Mutational analysis of a minibinder against a DUF3168 domain-containing protein

The target is a DUF3168 domain-containing protein.

Target sequence: MIELALKAALERLTGLDVYPLLLPDELQEGITYQCISDPELYAGLLRTGLIAGRFQIAIYLLNDYTRLLQLDKKISAEWTAIVHGQLEGFPVQNVVRGGIQQSKSVLTSGNIQYRLVRDFTFHYRDASP

Starting binder sequence: GLSEKEIFKLLFGISEKELKKYVKEGIISKKEVKLVVKLARKDEKKAKKFAKKIKKEVKEAKKLGLSKKQKKILIRAFIFRFQNYINPN

Here is the predicted structure of the unmutated complex.
């Protein structure tokens, strides 16, 4: 499954723990991923057999906005270089970087939690029946 | 072995003139051309078998008035399927 490859790639690239959907309540740092769309890619009326999987990657860091931007750049550089390649052994046709959203929260500790969400669309083989 | 132009004619029904046009227009990248040639030369029997499997799809696609963008998407999909056919892991 592509989700396992996403998790492994993010852990390797960032050194942060990676979770589906939501960051555990007790954690203030880490990465989440979520598939928000996965339509089949068509060429006009022709089915291509590729899935356009749109994934939102959210990075959470305390007090270090510069590192947050650096991690986004590192992930983006490695993933957008995939063309007829692999993500941690999972075959990927290519990856398109999407939009970005950023925010911050001041925690009760006084720490600033920065959040960066980056969309990536992975084109990969349809594995569904 | 098969030449670059023979490989693209075999697999995708693309003439030498069409291939040069597609590269110039960005429909197929130079890296993708090299990849296809490498894969076809790695296993010519599988390449010929793959060509037979997709022959109807290629013929149908040629009858459609596909845009430049649609051709690019479709060719990317065929190249990716071919790569996975030659290298299934």
């Amino acid at each position: 499954m592509i989700e396992l490859a996403l998790k492994a790639a993010l852990e390797r690239l960032t050194g942060l723990d990676v979770y589906p959907l939501l960051l555990p309540d007790e954690l203030q740092e880490g990465i989440t991923y979520q598939c928000i769309s996965d339509p089949e890619l068509y060429a006009g009326l022709l089915r291509t057999g590729l899935i356009a999987g749109r994934f939102q990657i959210a990075i959470y860091l305390l007090n270090d906005y510069t590192r947050l931007l650096q991690l986004d750049k590192k992930i983006s550089a490695e993933w957008t270089a995939i063309v007829h390649g692999q993500l941690e052994g999972f075959p990927v046709q290519n990856v398109v970087r999407g939009g970005i959203q950023q925010s911050k929260s001041v925690l009760t500790s006084g720490n600033i939690q920065y959040r960066l969400v980056r969309d990536f669309t992975f084109h990969y083989r349809d594995a569904s029946p | 072995g098969l030449s670059e132009k023979e490989i693209f004619k075999l697999l995708f029904g693309i003439s030498e003139k069409e291939l040069k046009k597609y590269v110039k227009e960005g429909i197929i990248s130079k890296k993708e051309v090299k990849l296809v040639v490498k894969l076809a030369r790695k296993d010519e029997k599988k390449a010929k078998k793959f060509a037979k499997k997709i022959k109807k799809e290629v013929k149908e696609a040629k009858k459609l008035g596909l845009s430049k963008k649609q051709k690019k998407i479709l060719i990317r999909a065929f190249i990716f399927r071919f790569q996975n056919y030659i290298n299934p892991n």

All structures and changes in binding described here are computational predictions, unconfirmed by measurement.

The first round mutates the binder's leucine 74 to isoleucine and phenylalanine 80 to asparagine, and the variant is predicted to associate far less readily than the starting design. It cannot be placed reliably on the target. Leu74 only grazes the target's Ala43 and Leu46, whereas Phe80 lies against its Leu50, His84, Pro91, Val92, Gln93 and Arg125. Losing that aromatic ring is the likelier cause, although the mutations are not separated. The starting design remains the running best.

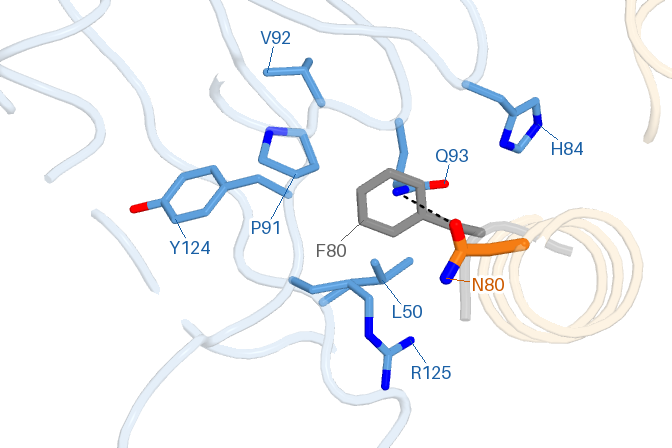
Phenylalanine 80 to asparagine, with the old side chain in gray, the new in orange, and target residues, including Leu50, His84 and Pro91, in blue. In every panel, a dashed line is a polar contact in that particular model; the text follows the consensus of the predictions, so the two can differ.

Mutating leucine 64 to threonine and arginine 76 to asparagine brings a large improvement in predicted affinity. In a binder loop, Thr64 keeps leucine's contact with target Leu46. On helix 5, Arg76 rests against target Gln93, while the shorter Asn76 only brushes Gln93 and His84. Elsewhere, binder Arg81 gains a hydrogen bond to the backbone of target Thr48 and binder Gln70 reaches target Gly44, although Phe80 loses target Arg125. The helix may be settling more favorably, but neither mutation can be credited alone. Both are carried forward.

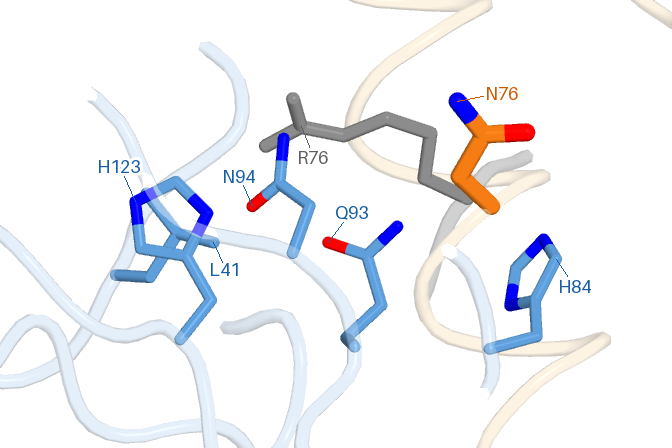
Arginine 76 to asparagine, with target residues including His84 and Gln93.

Once glutamine 70 to histidine and isoleucine 73 to threonine are introduced, the modelled interaction strengthens. Both helix 5 positions keep their target partners, Ala43 and Gly44 for His70, and Leu41 and Ala43 for Thr73, so the contacts do not explain the gain. This variant becomes the running best.

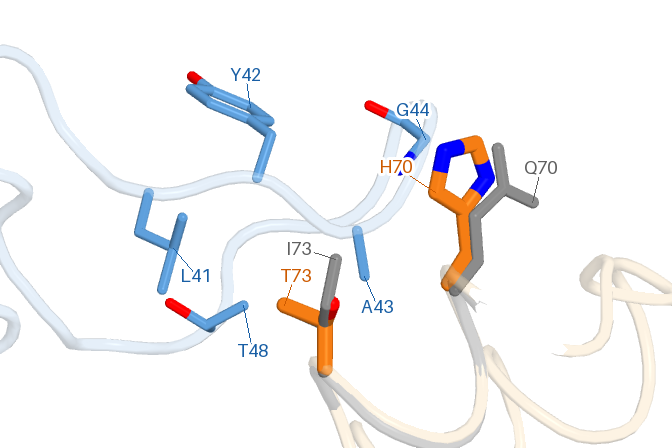
Isoleucine 73 to threonine and glutamine 70 to histidine, with target Leu41, Tyr42, Ala43, Gly44 and Thr48.

With leucine 74 to tryptophan and arginine 81 to tryptophan, the binder is predicted to associate far less readily than the running best. No dependable bound arrangement emerges. In the running best, Leu74 touches target Ala43 and Thr48, while Arg81 bonds to the Thr48 backbone and lies along target Leu50 and Arg125. Two bulky rings may be hard to accommodate on this face of helix 5, and both are dropped.

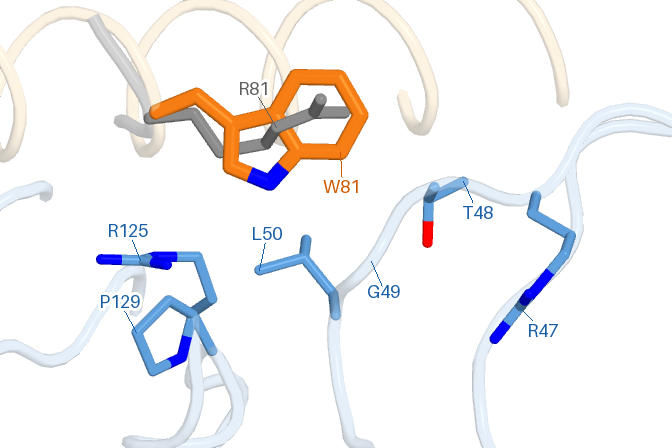
Arginine 81 to tryptophan, with target residues including Thr48, Leu50 and Arg125.

Arginine 81 to tryptophan on its own causes a steep decline in predicted affinity. The binder shifts on the target, and Trp81 merely skims target Thr48, without the hydrogen bond or the contacts with Leu50 and Arg125. Arginine's interactions here appear to outweigh any repulsion from the similarly charged Arg125, and it is retained.

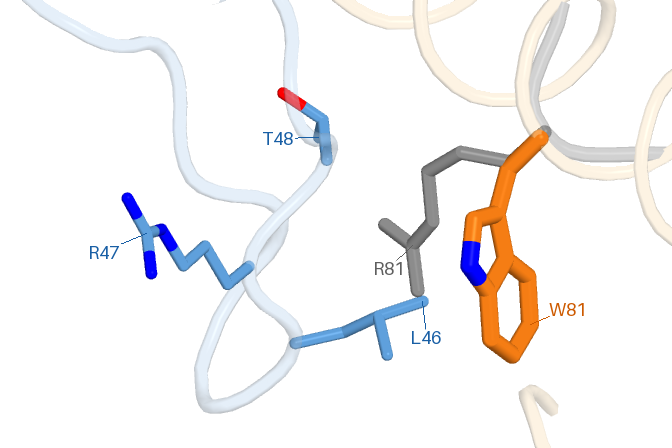
Arginine 81 to tryptophan near target Leu46, Arg47 and Thr48, with the old binder superimposed on the new pose.

When leucine 66 to alanine is introduced, the computed interaction weakens sharply. Leu66 extends from a binder loop to meet target Leu46, and the variant has no well-defined position on the target. A methyl group is probably too short to preserve this hydrophobic pairing, so Leu66 stays.

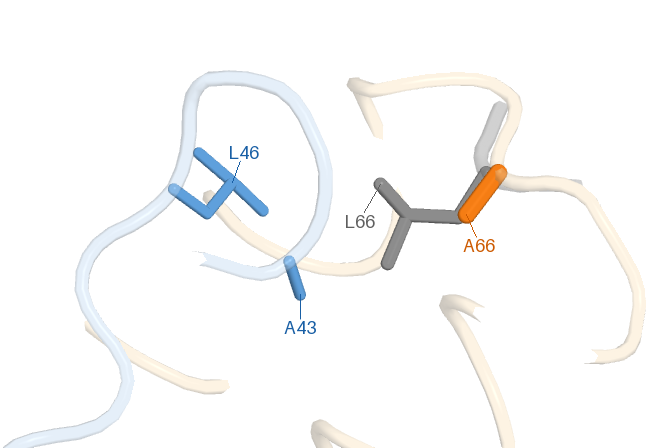
Leucine 66 to alanine near target Ala43 and Leu46, with the variant superimposed on the earlier design's pose.

The variant combining leucine 74 to tryptophan with glutamine 83 to methionine is expected to associate less readily than the running best. Trp74 keeps target Ala43 but exchanges Thr48 for Leu46. Met83, also on helix 5, still touches target His84 but cannot donate glutamine's hydrogen bond to its backbone. Either change could be responsible, and neither is kept.

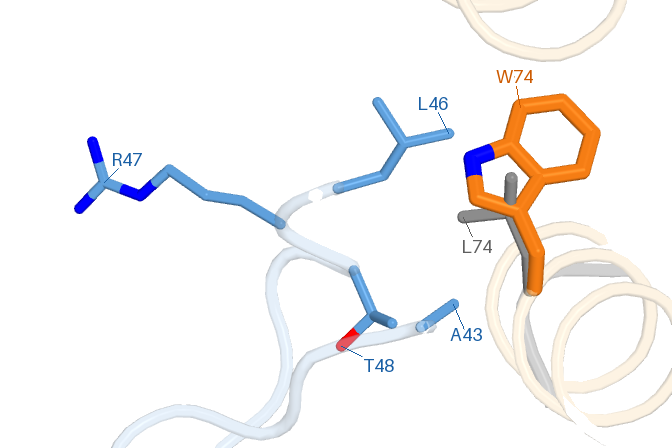
Leucine 74 to tryptophan, with target Ala43, Leu46, Arg47 and Thr48.

Pairing arginine 81 to tryptophan with asparagine 84 to leucine produces no appreciable departure in predicted affinity. Here Trp81 does bond to the target's Thr48 backbone, and it contacts Gly49, Leu50 and Arg125. Binder Asn84 scarcely reaches target Pro91, whereas Leu84 sits against Pro91 and Arg125. Meanwhile, Thr64 loses target Leu46 and Leu74 loses target Thr48. Comparison with the lone tryptophan mutation suggests that Leu84 compensates, perhaps by holding the helix in place. The running best is unchanged.

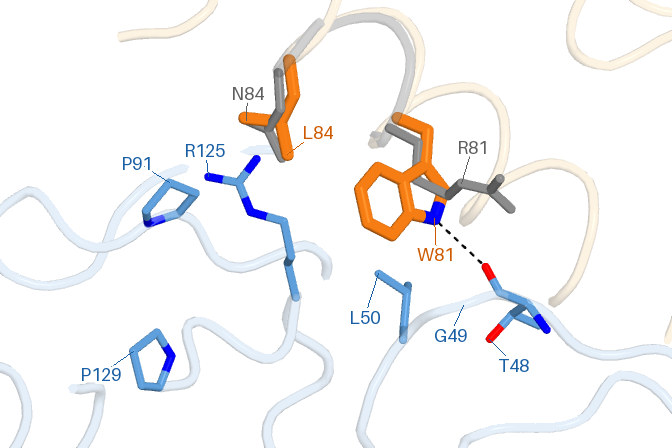
Arginine 81 to tryptophan and asparagine 84 to leucine, with target residues including Thr48, Leu50, Pro91 and Arg125.

After glutamate 60 to methionine and asparagine 89 to serine are introduced, the modelled interaction persists essentially unaltered. On helix 4, Met60 has only a faint version of glutamate's contact with target Leu46, and Thr64 loses that partner too. At the binder's C-terminus, Ser89 brushes target Gly89 and Pro91, much as asparagine brushes Pro91. These contacts seem peripheral, and the pair is not adopted.

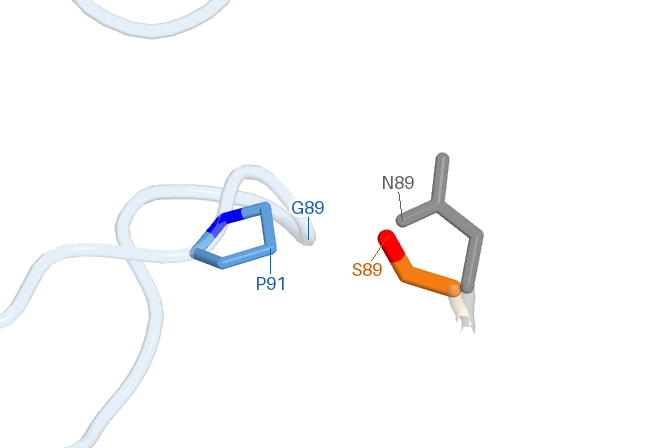
Asparagine 89 to serine, with target Gly89 and Pro91.

Mutating phenylalanine 50 to methionine and leucine 74 to phenylalanine gives a binder predicted to associate less readily than the running best. Position 50, on helix 4, has no consistent target contact with either residue. Phe74 gives up target Ala43 and Thr48 for Leu46, which Thr64 no longer touches. The ring may fit poorly, though an effect of Met50 on the binder's fold cannot be excluded. Both are discarded.

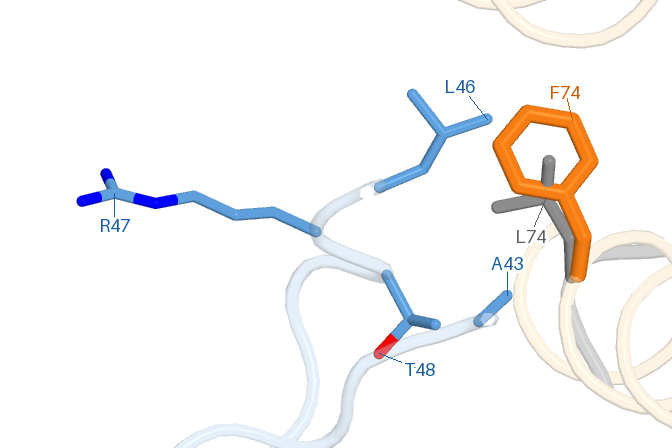
Leucine 74 to phenylalanine, with target Ala43, Leu46, Arg47 and Thr48.

Glutamine 83 to methionine alone leads to a decline in predicted affinity. Met83 stays against target His84, but the backbone hydrogen bond disappears, as does binder Leu35's contact with that histidine. This supports a role for the glutamine amide, which is retained, and could account for the earlier decline when Met83 accompanies Trp74.

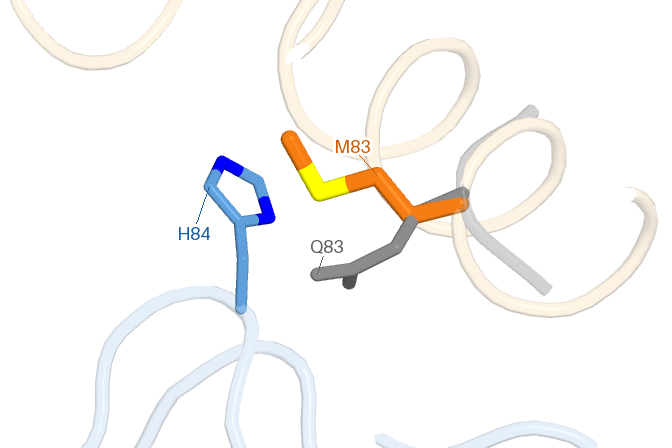
Glutamine 83 to methionine, with target His84.

Once lysine 69 to glutamate is introduced, the computed interaction weakens. Neither side chain at this helix 5 position makes lasting contact with the target, so the contacts offer no explanation. The charge reversal might act at longer range or within the binder. Lys69 stays.

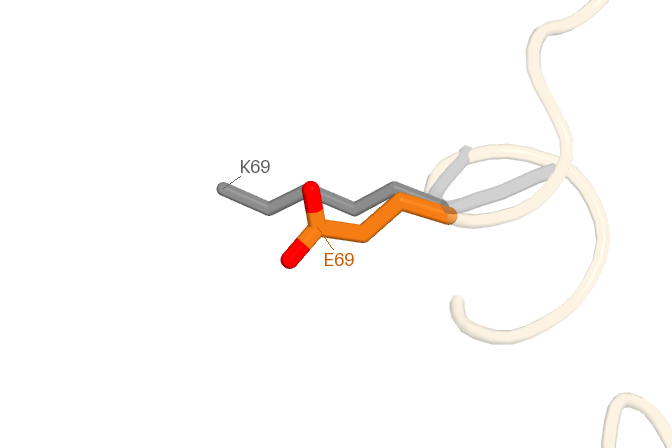
Lysine 69 to glutamate, with no target residue near enough to be drawn.

With leucine 66 to phenylalanine and leucine 74 to valine, the binder is expected to associate far less readily than the running best. Phe66 still meets target Leu46, but Thr64 does not, and Val74 keeps target Ala43 while trading Thr48 for Leu46. Both replacements are hydrophobic, so shape may matter here, and valine also favors helices less than leucine does. Their effects cannot be separated, and both leucines are retained.

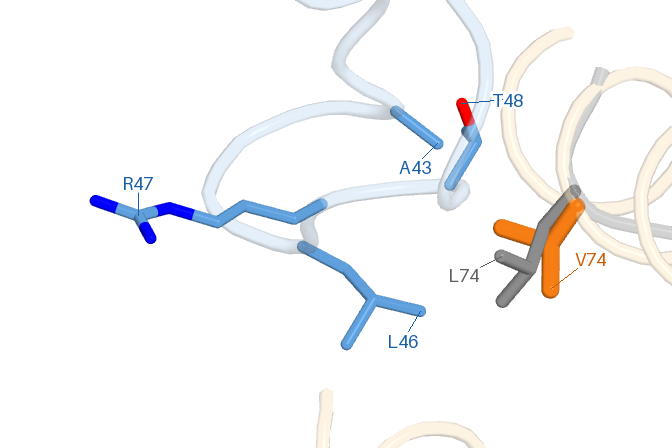
Leucine 74 to valine, with target Ala43, Leu46, Arg47 and Thr48.

Histidine 70 to phenylalanine results in a large decline in predicted affinity. His70 lies against target Ala43 and Gly44, whereas the variant finds no reliable binding position. Since glutamine and histidine are both accommodated, this stretch of target loop may prefer a polar neighbor to a purely hydrophobic ring. His70 is kept.

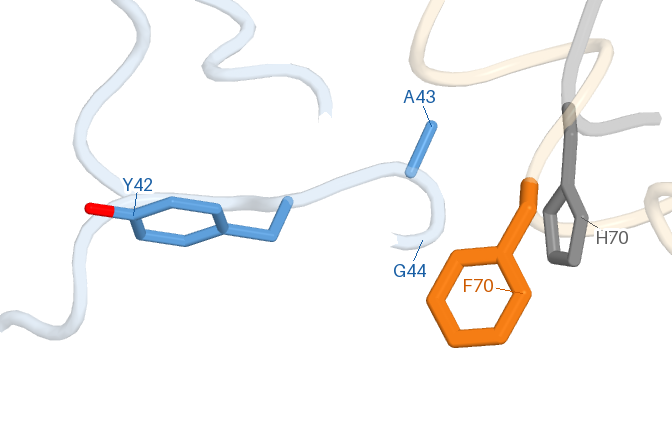
Histidine 70 to phenylalanine, with target Tyr42, Ala43 and Gly44.

When glutamate 32 to valine and threonine 64 to alanine are introduced, the modelled interaction remains about the same. On helix 3, Val32 touches target His84 without glutamate's hydrogen bond, but binder Asn76 gains one to the same histidine, possibly offsetting the loss. Ala64 makes only slight contact with target Leu46. The running best stands.

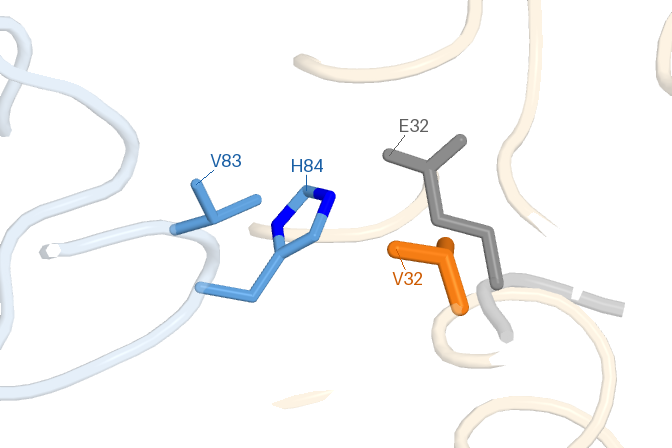
Glutamate 32 to valine, with target Val83 and His84.

Asparagine 84 to leucine alone yields a binder predicted to associate more readily than the running best. Where asparagine hardly reaches target Pro91, leucine rests against both Pro91 and Arg125, now with binder Arg81 still present. A nonpolar side chain plausibly suits the proline ring and the aliphatic stem of the target's arginine. The mutation is carried forward.

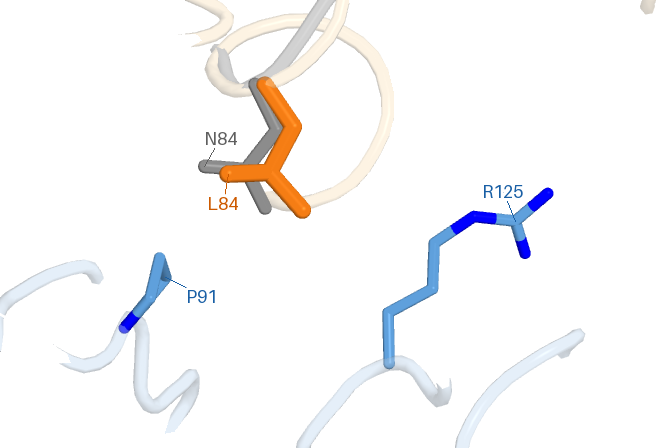
Asparagine 84 to leucine, with target Pro91 and Arg125.

This variant is the best overall, with a confidently modelled interface and far better predicted binding than the starting design. It carries the new residues Thr64, His70, Thr73, Asn76 and Leu84.

Final binder sequence: GLSEKEIFKLLFGISEKELKKYVKEGIISKKEVKLVVKLARKDEKKAKKFAKKIKKEVKEAKKTGLSKKHKKTLINAFIFRFQLYINPN

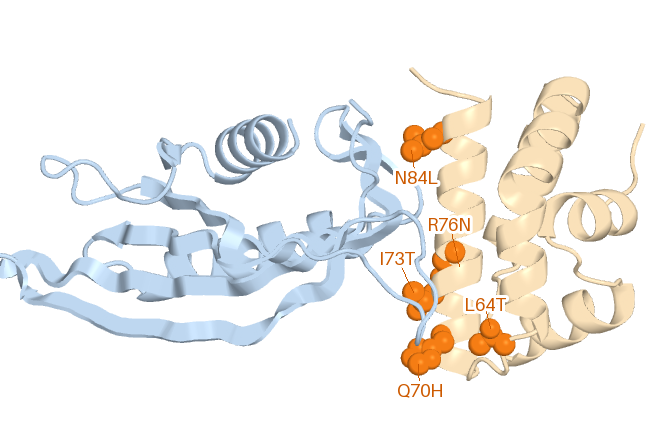
The final complex, with the target in pale blue, the binder in pale orange, and side chains that differ from the starting design as orange spheres.

The predictions favor a binder that lays helix 5 across the target's loops and adjoining strands. At the center, they favor aromatic Phe80 against target Leu50, His84, Pro91, Val92, Gln93 and Tyr124, flanked by small Ala77 and by hydrophobic Leu84 on target Pro91 and Arg125. Binder Arg81 and Gln83 supply hydrogen bonds to the backbones of target Thr48 and His84, respectively, with binder Glu32, Leu35 and Ile79 also surrounding that histidine. Along the target loop from Leu41 to Thr48, the preferred binder residues are leucines at 66 and 74 and polar His70 and Thr73. Thr64 and Asn76 are favored as a pair, although positions 32, 60, 64 and 89 appear tolerant in the combinations tried.

The predictions argue against alanine at binder position 66, glutamate at 69, phenylalanine at 70, methionine at 83 and tryptophan at 81, especially without Leu84. Every variant replacing Leu74 or Phe80 also fares worse, although always with a second mutation present. Added hydrophobicity is favored where it makes new contacts, as at position 84, and disfavored where it costs a hydrogen bond to the target's backbone.